Client: The target is the galactitol-specific IIB component of a gammaproteobacterial phosphotransferase system: MKIMAVCGHGIGSSFMMEMNIKKALAKIGVDAEVGHTDLASVTPTDADVFVMAKDIAGSCTIDPDKIIVVKNIISVGEFEEKLTAYFNRA

My starting design is a 79-residue minibinder: SPKLAEVMIARGRRTLRKLGFKVPKDDVPEIKGPPFGPEPSEETIERIKNDPQMLKIHKNELKYHEENKDKIEEFFKNN

Predicted complex (target, then binder):
């Protein structure tokens, strides 16, 4: 399984998101490959799950069922909550 | 050497300058390679110029970094 952080362009925000995704996955006991990309480069086949801010989600063509929206990218607790909810889906 | 939070803000401001906006210059050096990917290509810059939503996303992201600079620096100190 692969999870991708998607950021805007060139600032490096997805690096922080990737770090928080890795920490959250370790805490909840989920094994996944984690990467990052930006809106200009992302394709629907890049990963199984995509993590991004709300404005990016509204601007991409990725299946909404594969998108996890986060608001505060420096909050590891938000990533834990959102990833736990995702992996608990039926 | 500059702090990562300052490098990120400088990267976002360079993109705005390439888009034709007048923003303050700084002495923050460009960091190439990890942990950072490349800055936007000329093709990506042209896409942003022609897409108000992509420009808005970039400005929002830069604003987040500017407003949370101290918290982001603390994030990197603890990680």

How does it sit?

Consultant: Its third helix runs across the target's loop from G8 to G12 and ends against the target helix carrying F15, M16 and M19. Its first two helices and the loop between them close around the same site. All structures and binding effects here are computed from models, not measured.

Client: What would you expect from F to V at position 76? The binder's F76 rests on target F15 and M16.

Consultant: Expect much weaker binding. V76 has no stable contact, and binder M8 loses its hold too. Valine is probably too short to reach this hydrophobic patch.

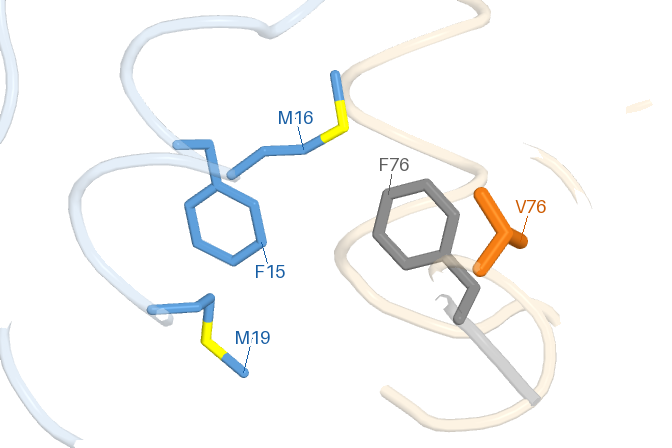
F to V at position 76 near target F15, M16 and M19, with the old side chain gray, the new orange and target residues blue. Only one of the repeated predictions is pictured each time, with dashes for its possible hydrogen bonds; only those that persist from model to model count as bonds in the text.

Client: Give a verdict on I to A at position 72, which lies against target M16 and I74.

Consultant: About the same predicted binding, so the reference stays. A72 only grazes both, while binder Y64 picks up target I74. Bulk at 72 seems dispensable.

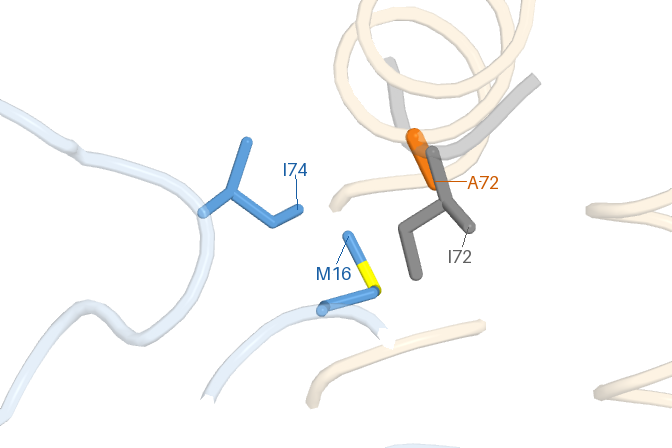
I to A at position 72, with target M16 and I74.

Client: Does affinity rise or fall with M to Q at position 54 and F to M at position 75? M54 brushes target H9 and A40; F75 covers target M16, M19 and N20.

Consultant: Predicted affinity falls. Q54 meets target L39, and M75 trades N20 for I74. A flexible chain may cover that helix less well than a ring, but either mutation could be responsible.

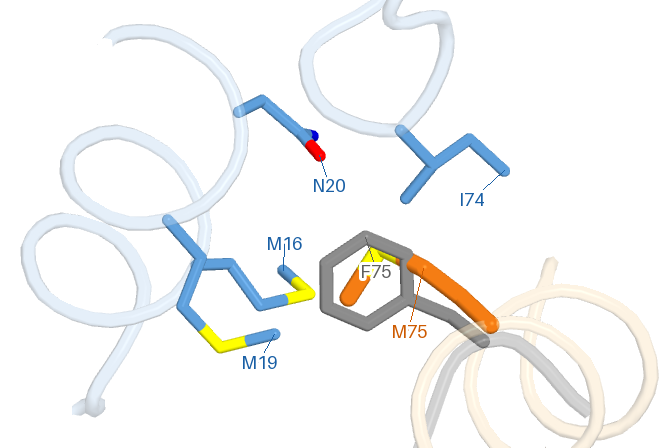
F to M at position 75, with target M16, M19, N20 and I74.

Client: Evaluate M to Y at position 8 with F to P at position 76. M8 touches target I11, G12 and M16, and F76 touches F15 and M16.

Consultant: It probably underperforms the reference by a wide margin, and the model cannot place it reliably. Tyrosine may crowd the site, and proline both removes a ring and disrupts helices; their effects can't be separated.

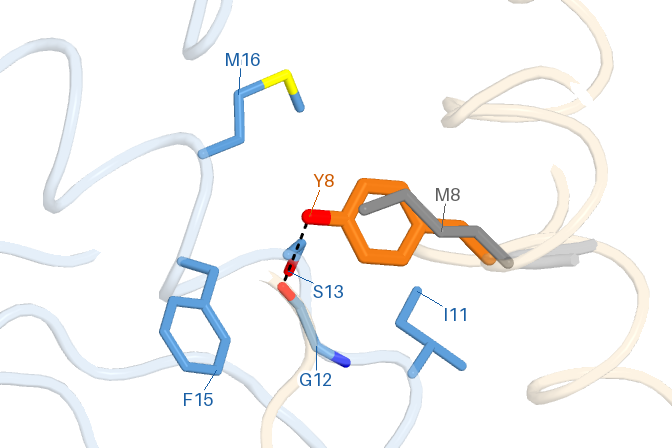
M to Y at position 8, with target I11, G12, S13, F15 and M16.

Client: Is binding tighter or looser with P to Y at position 40 and M to F at position 54? P40 sits on target H9 and G10; M54 skims H9 and A40.

Consultant: Looser than the reference, as modelled. Y40 hydrogen-bonds to target D38 and F54 meets L39 and A40, but binder E61 loses its bond to target S13. The larger rings may unsettle the fit around the target loop.

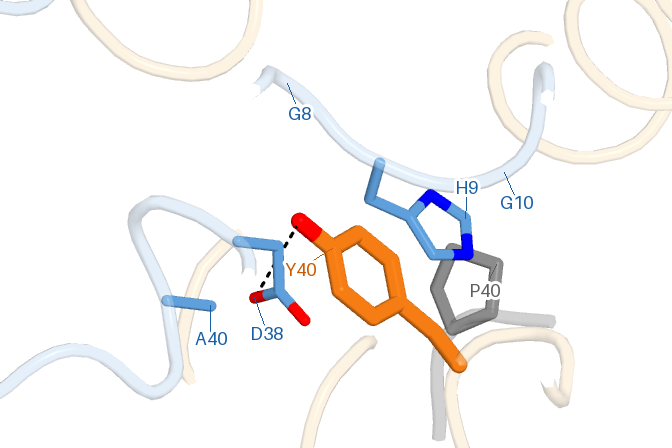
P to Y at position 40, with target G8, H9, G10, D38 and A40.

Client: What about N to K at position 50 with H to F at position 58? N50 has no lasting contact; H58 touches target I11 and hydrogen-bonds to the H9 backbone.

Consultant: Expect weaker binding. K50 also stays clear of the target. F58 lies against H9 and I11, but its ring cannot hydrogen-bond, which is the likelier cost.

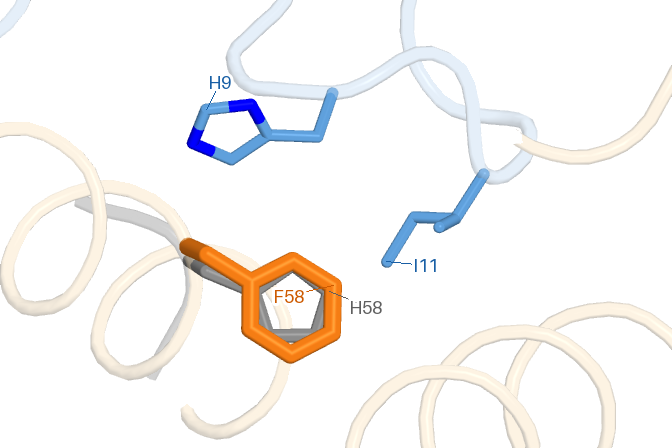
H to F at position 58, with target H9 and I11.

Client: Your verdict on I to V at position 72 with N to Q at position 79? I72 contacts target M16 and I74; N79 touches target M19 and hydrogen-bonds to K23.

Consultant: Tighter, by prediction, and this variant becomes the reference. V72 keeps only M16, while Q79 keeps both partners. Glutamine's extra length might ease the reach to K23, but the contacts don't explain the gain or assign it to either mutation.

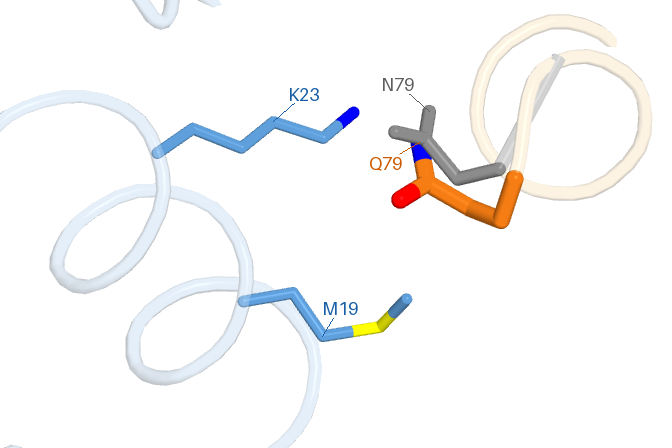
N to Q at position 79, with target M19 and K23.

Client: Tell me whether T to I at position 44, which leans on target H9, gains or loses affinity.

Consultant: Neither; predicted affinity is about level, and threonine stays. I44 leans on H9 too, suggesting that either branched side chain serves.

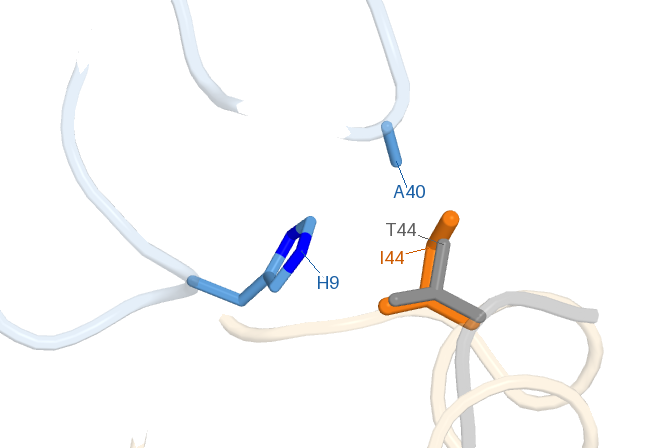
T to I at position 44, with target H9 and A40.

Client: Evaluate I to E at position 48 with F to L at position 76. I48 presses on target H9, and F76 on target F15 and M16.

Consultant: It probably falls far below the reference. E48 swaps nonpolar packing for a hydrogen bond to H9, and L76 retains only M16. Partly burying a charge could be costly, and losing F15 echoes the valine result, though neither mutation is isolated.

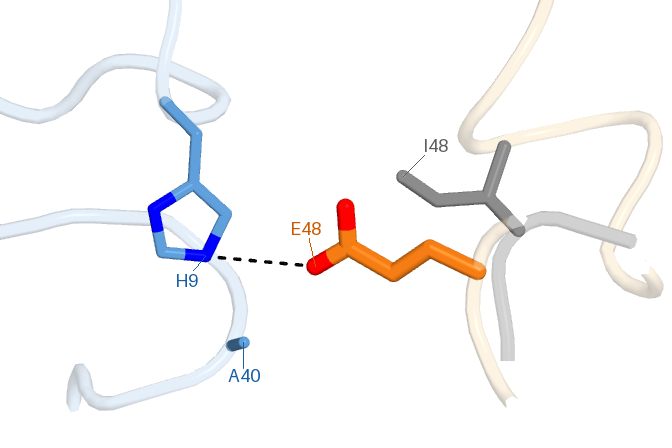
I to E at position 48, with target H9 and A40.

Client: Does P to Y at position 40 alone bind more tightly or more loosely? The proline rests on target H9 and G10.

Consultant: More loosely, in the prediction. Y40 hydrogen-bonds to target D38 and the G10 backbone but leaves H9, as does binder T44, and binder R47 stops packing against target A40. The new bonds apparently don't repay the disturbed fit.

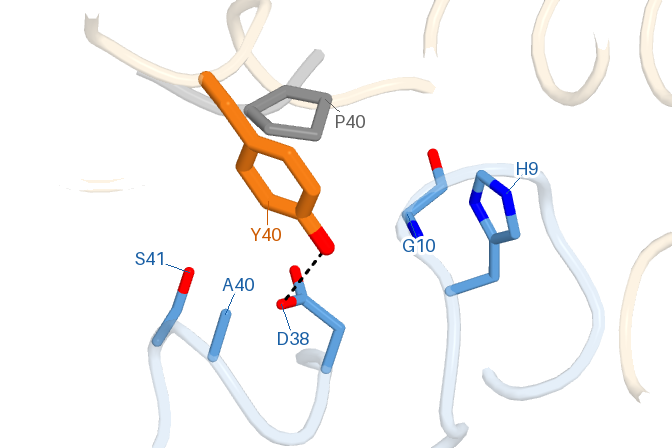
P to Y at position 40, with the old binder laid onto the new pose beside target H9, G10, D38, A40 and S41.

Client: What would you expect from G to W at position 12 with P to L at position 40? Binder G12 grazes target I11, and P40 covers target H9 and G10.

Consultant: Expect much weaker binding, with no dependable pose. Tryptophan may not fit where glycine sat, and leucine lacks proline's rigidity; either could do the damage.

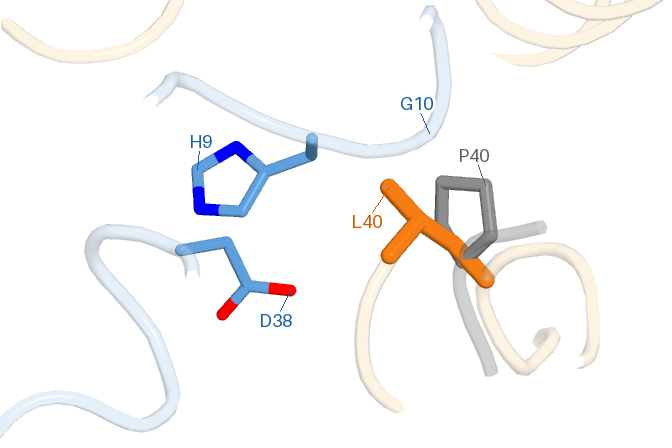
P to L at position 40, with the variant laid onto the earlier design's pose beside target H9, G10 and D38.

Client: Give a verdict on R to K at position 47 with Y to Q at position 64. R47 packs against target A40 and hydrogen-bonds to its backbone. Y64 lies on target I73, bonding to N72 and the backbone of I73 and I74.

Consultant: Far looser, as computed. K47 hardly reaches A40, and Q64 holds nothing steadily. Both replacements can form hydrogen bonds, so reach and shape probably matter, though the blame can't be divided.

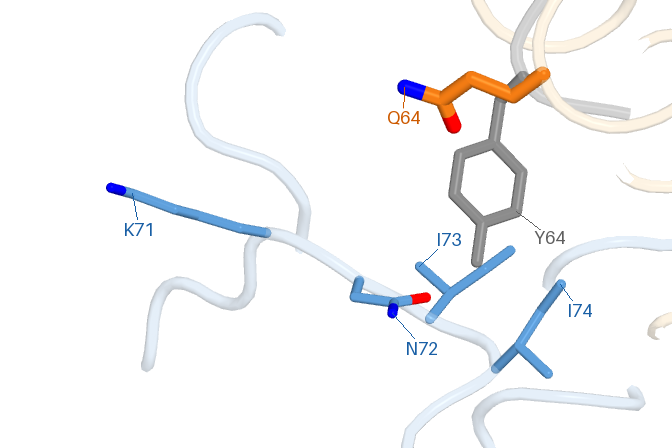
Y to Q at position 64, with target K71, N72, I73 and I74.

Client: Does F to W at position 75 gain or lose affinity? F75 lies across target M16, M19 and N20.

Consultant: It gains predicted affinity and becomes the reference. W75 keeps those partners, adds target F15 and I74, and hydrogen-bonds to N20, although binder Q79 leaves M19. The broader ring likely covers more hydrophobic surface while its NH serves the polar edge.

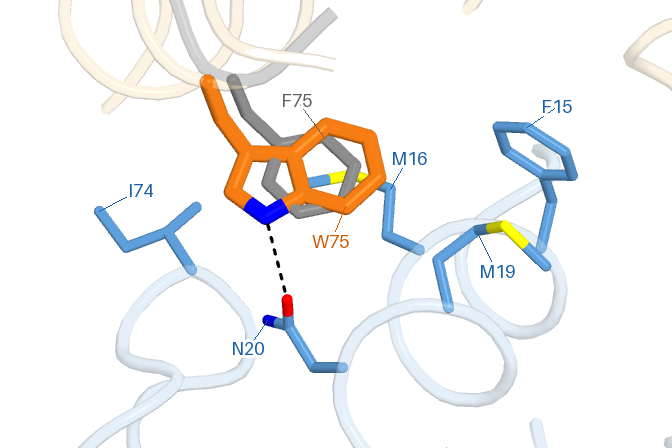
F to W at position 75, with target F15, M16, M19, N20 and I74.

Client: Evaluate R to I at position 47, where arginine holds target A40 by packing and a backbone hydrogen bond.

Consultant: It probably underperforms the reference badly. I47 scarcely meets A40, and binder R11 lets go of target G10. Since lysine also loses the bond, arginine's long reach and guanidinium group seem to matter more than charge alone.

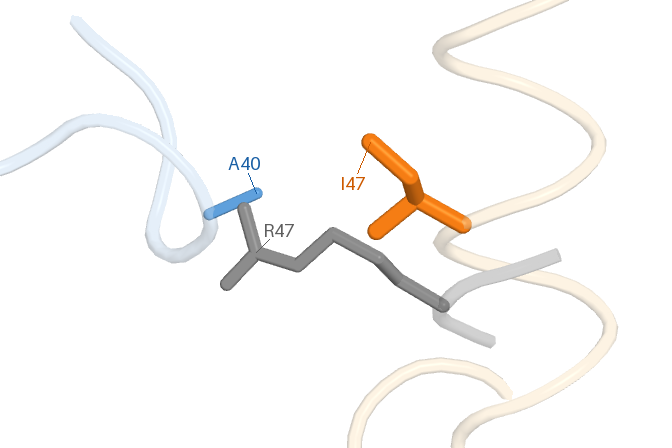
R to I at position 47, with target A40.

Client: Is binding tighter or looser with W to V at position 75? W75 spans target F15, M16, M19, N20 and I74.

Consultant: Far looser, the models suggest. V75 keeps only M16 and I74, and the N20 bond disappears. Together with the methionine variant, this points to a need for a broad ring.

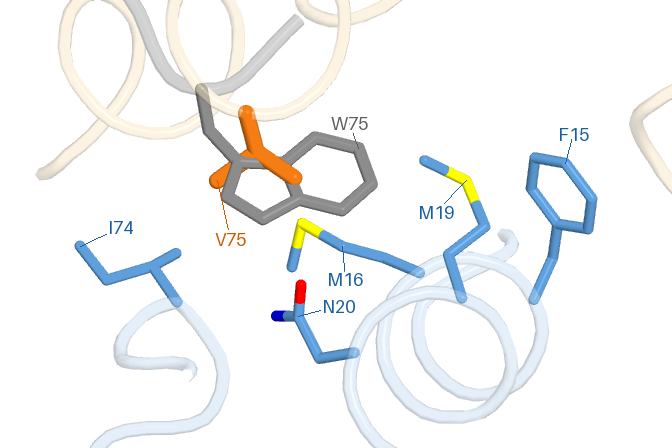
W to V at position 75, with target F15, M16, M19, N20 and I74.

Client: What should I expect from Y to E at position 64? The tyrosine engages target N72, I73 and I74.

Consultant: Expect much weaker binding. E64 finds no steady partner. Like glutamine, it probably cannot replace a ring that packs on I73 while carrying a hydroxyl to the backbone.

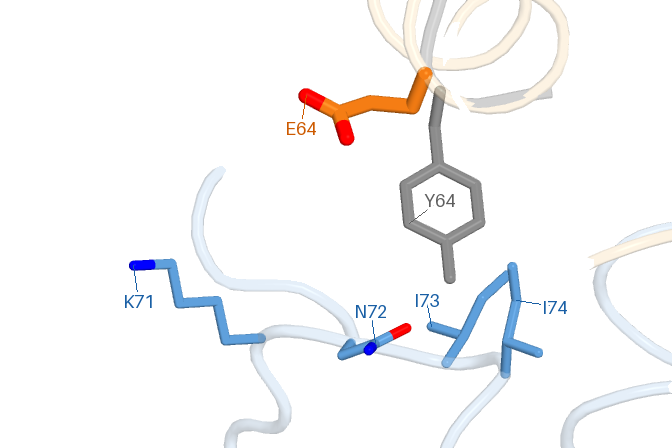
Y to E at position 64, with target K71, N72, I73 and I74.

Client: Your verdict on M to R at position 54 with Y to R at position 64? M54 now rests on target A40, and Y64 holds target N72 through I74.

Consultant: Looser, by prediction. R54 lies against target H9 and L39, while R64 gives up the tyrosine's contacts and merely brushes target A53 and D55. That loss is a plausible cause, though R54 may contribute.

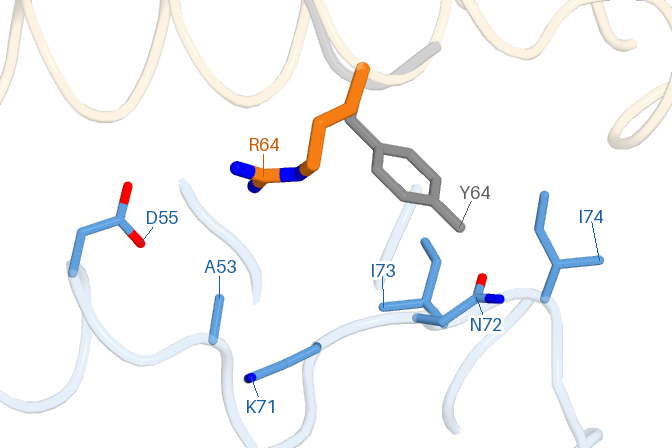
Y to R at position 64, with target A53, D55, K71, N72, I73 and I74.

Client: Which design comes out best overall?

Consultant: The one carrying I to V at position 72, N to Q at position 79 and F to W at position 75. Its modelled interface is confident, and it is predicted to bind far better than the start: SPKLAEVMIARGRRTLRKLGFKVPKDDVPEIKGPPFGPEPSEETIERIKNDPQMLKIHKNELKYHEENKDKVEEWFKNQ

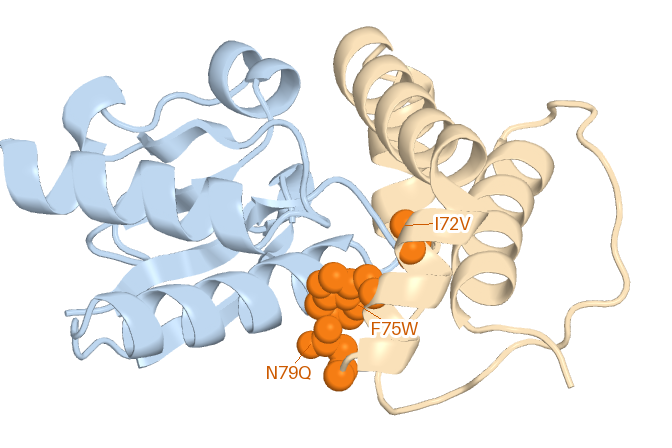
The final complex, with the target pale blue, the binder pale orange and side chains that differ from the start as orange spheres.

Client: So what does this target want from a binder?

Consultant: The predictions favor aromatic rings on the target's F15, M16 and M19 patch: binder F76, and W75, which also bonds to target N20. They favor binder Y64 against target N72 through I74, and R47 reaching the target A40 backbone. Around the target's H9 loop they favor a compact P40 and, on evidence from paired mutations, a hydrogen-bonding H58 and a nonpolar I48. Binder positions 44 and 72 tolerate modest changes, and V72 with Q79 is favored as a pair. Avoid shrinking 75 or 76, replacing 47 or 64, or adding bulk at 40, even where it brings new hydrogen bonds.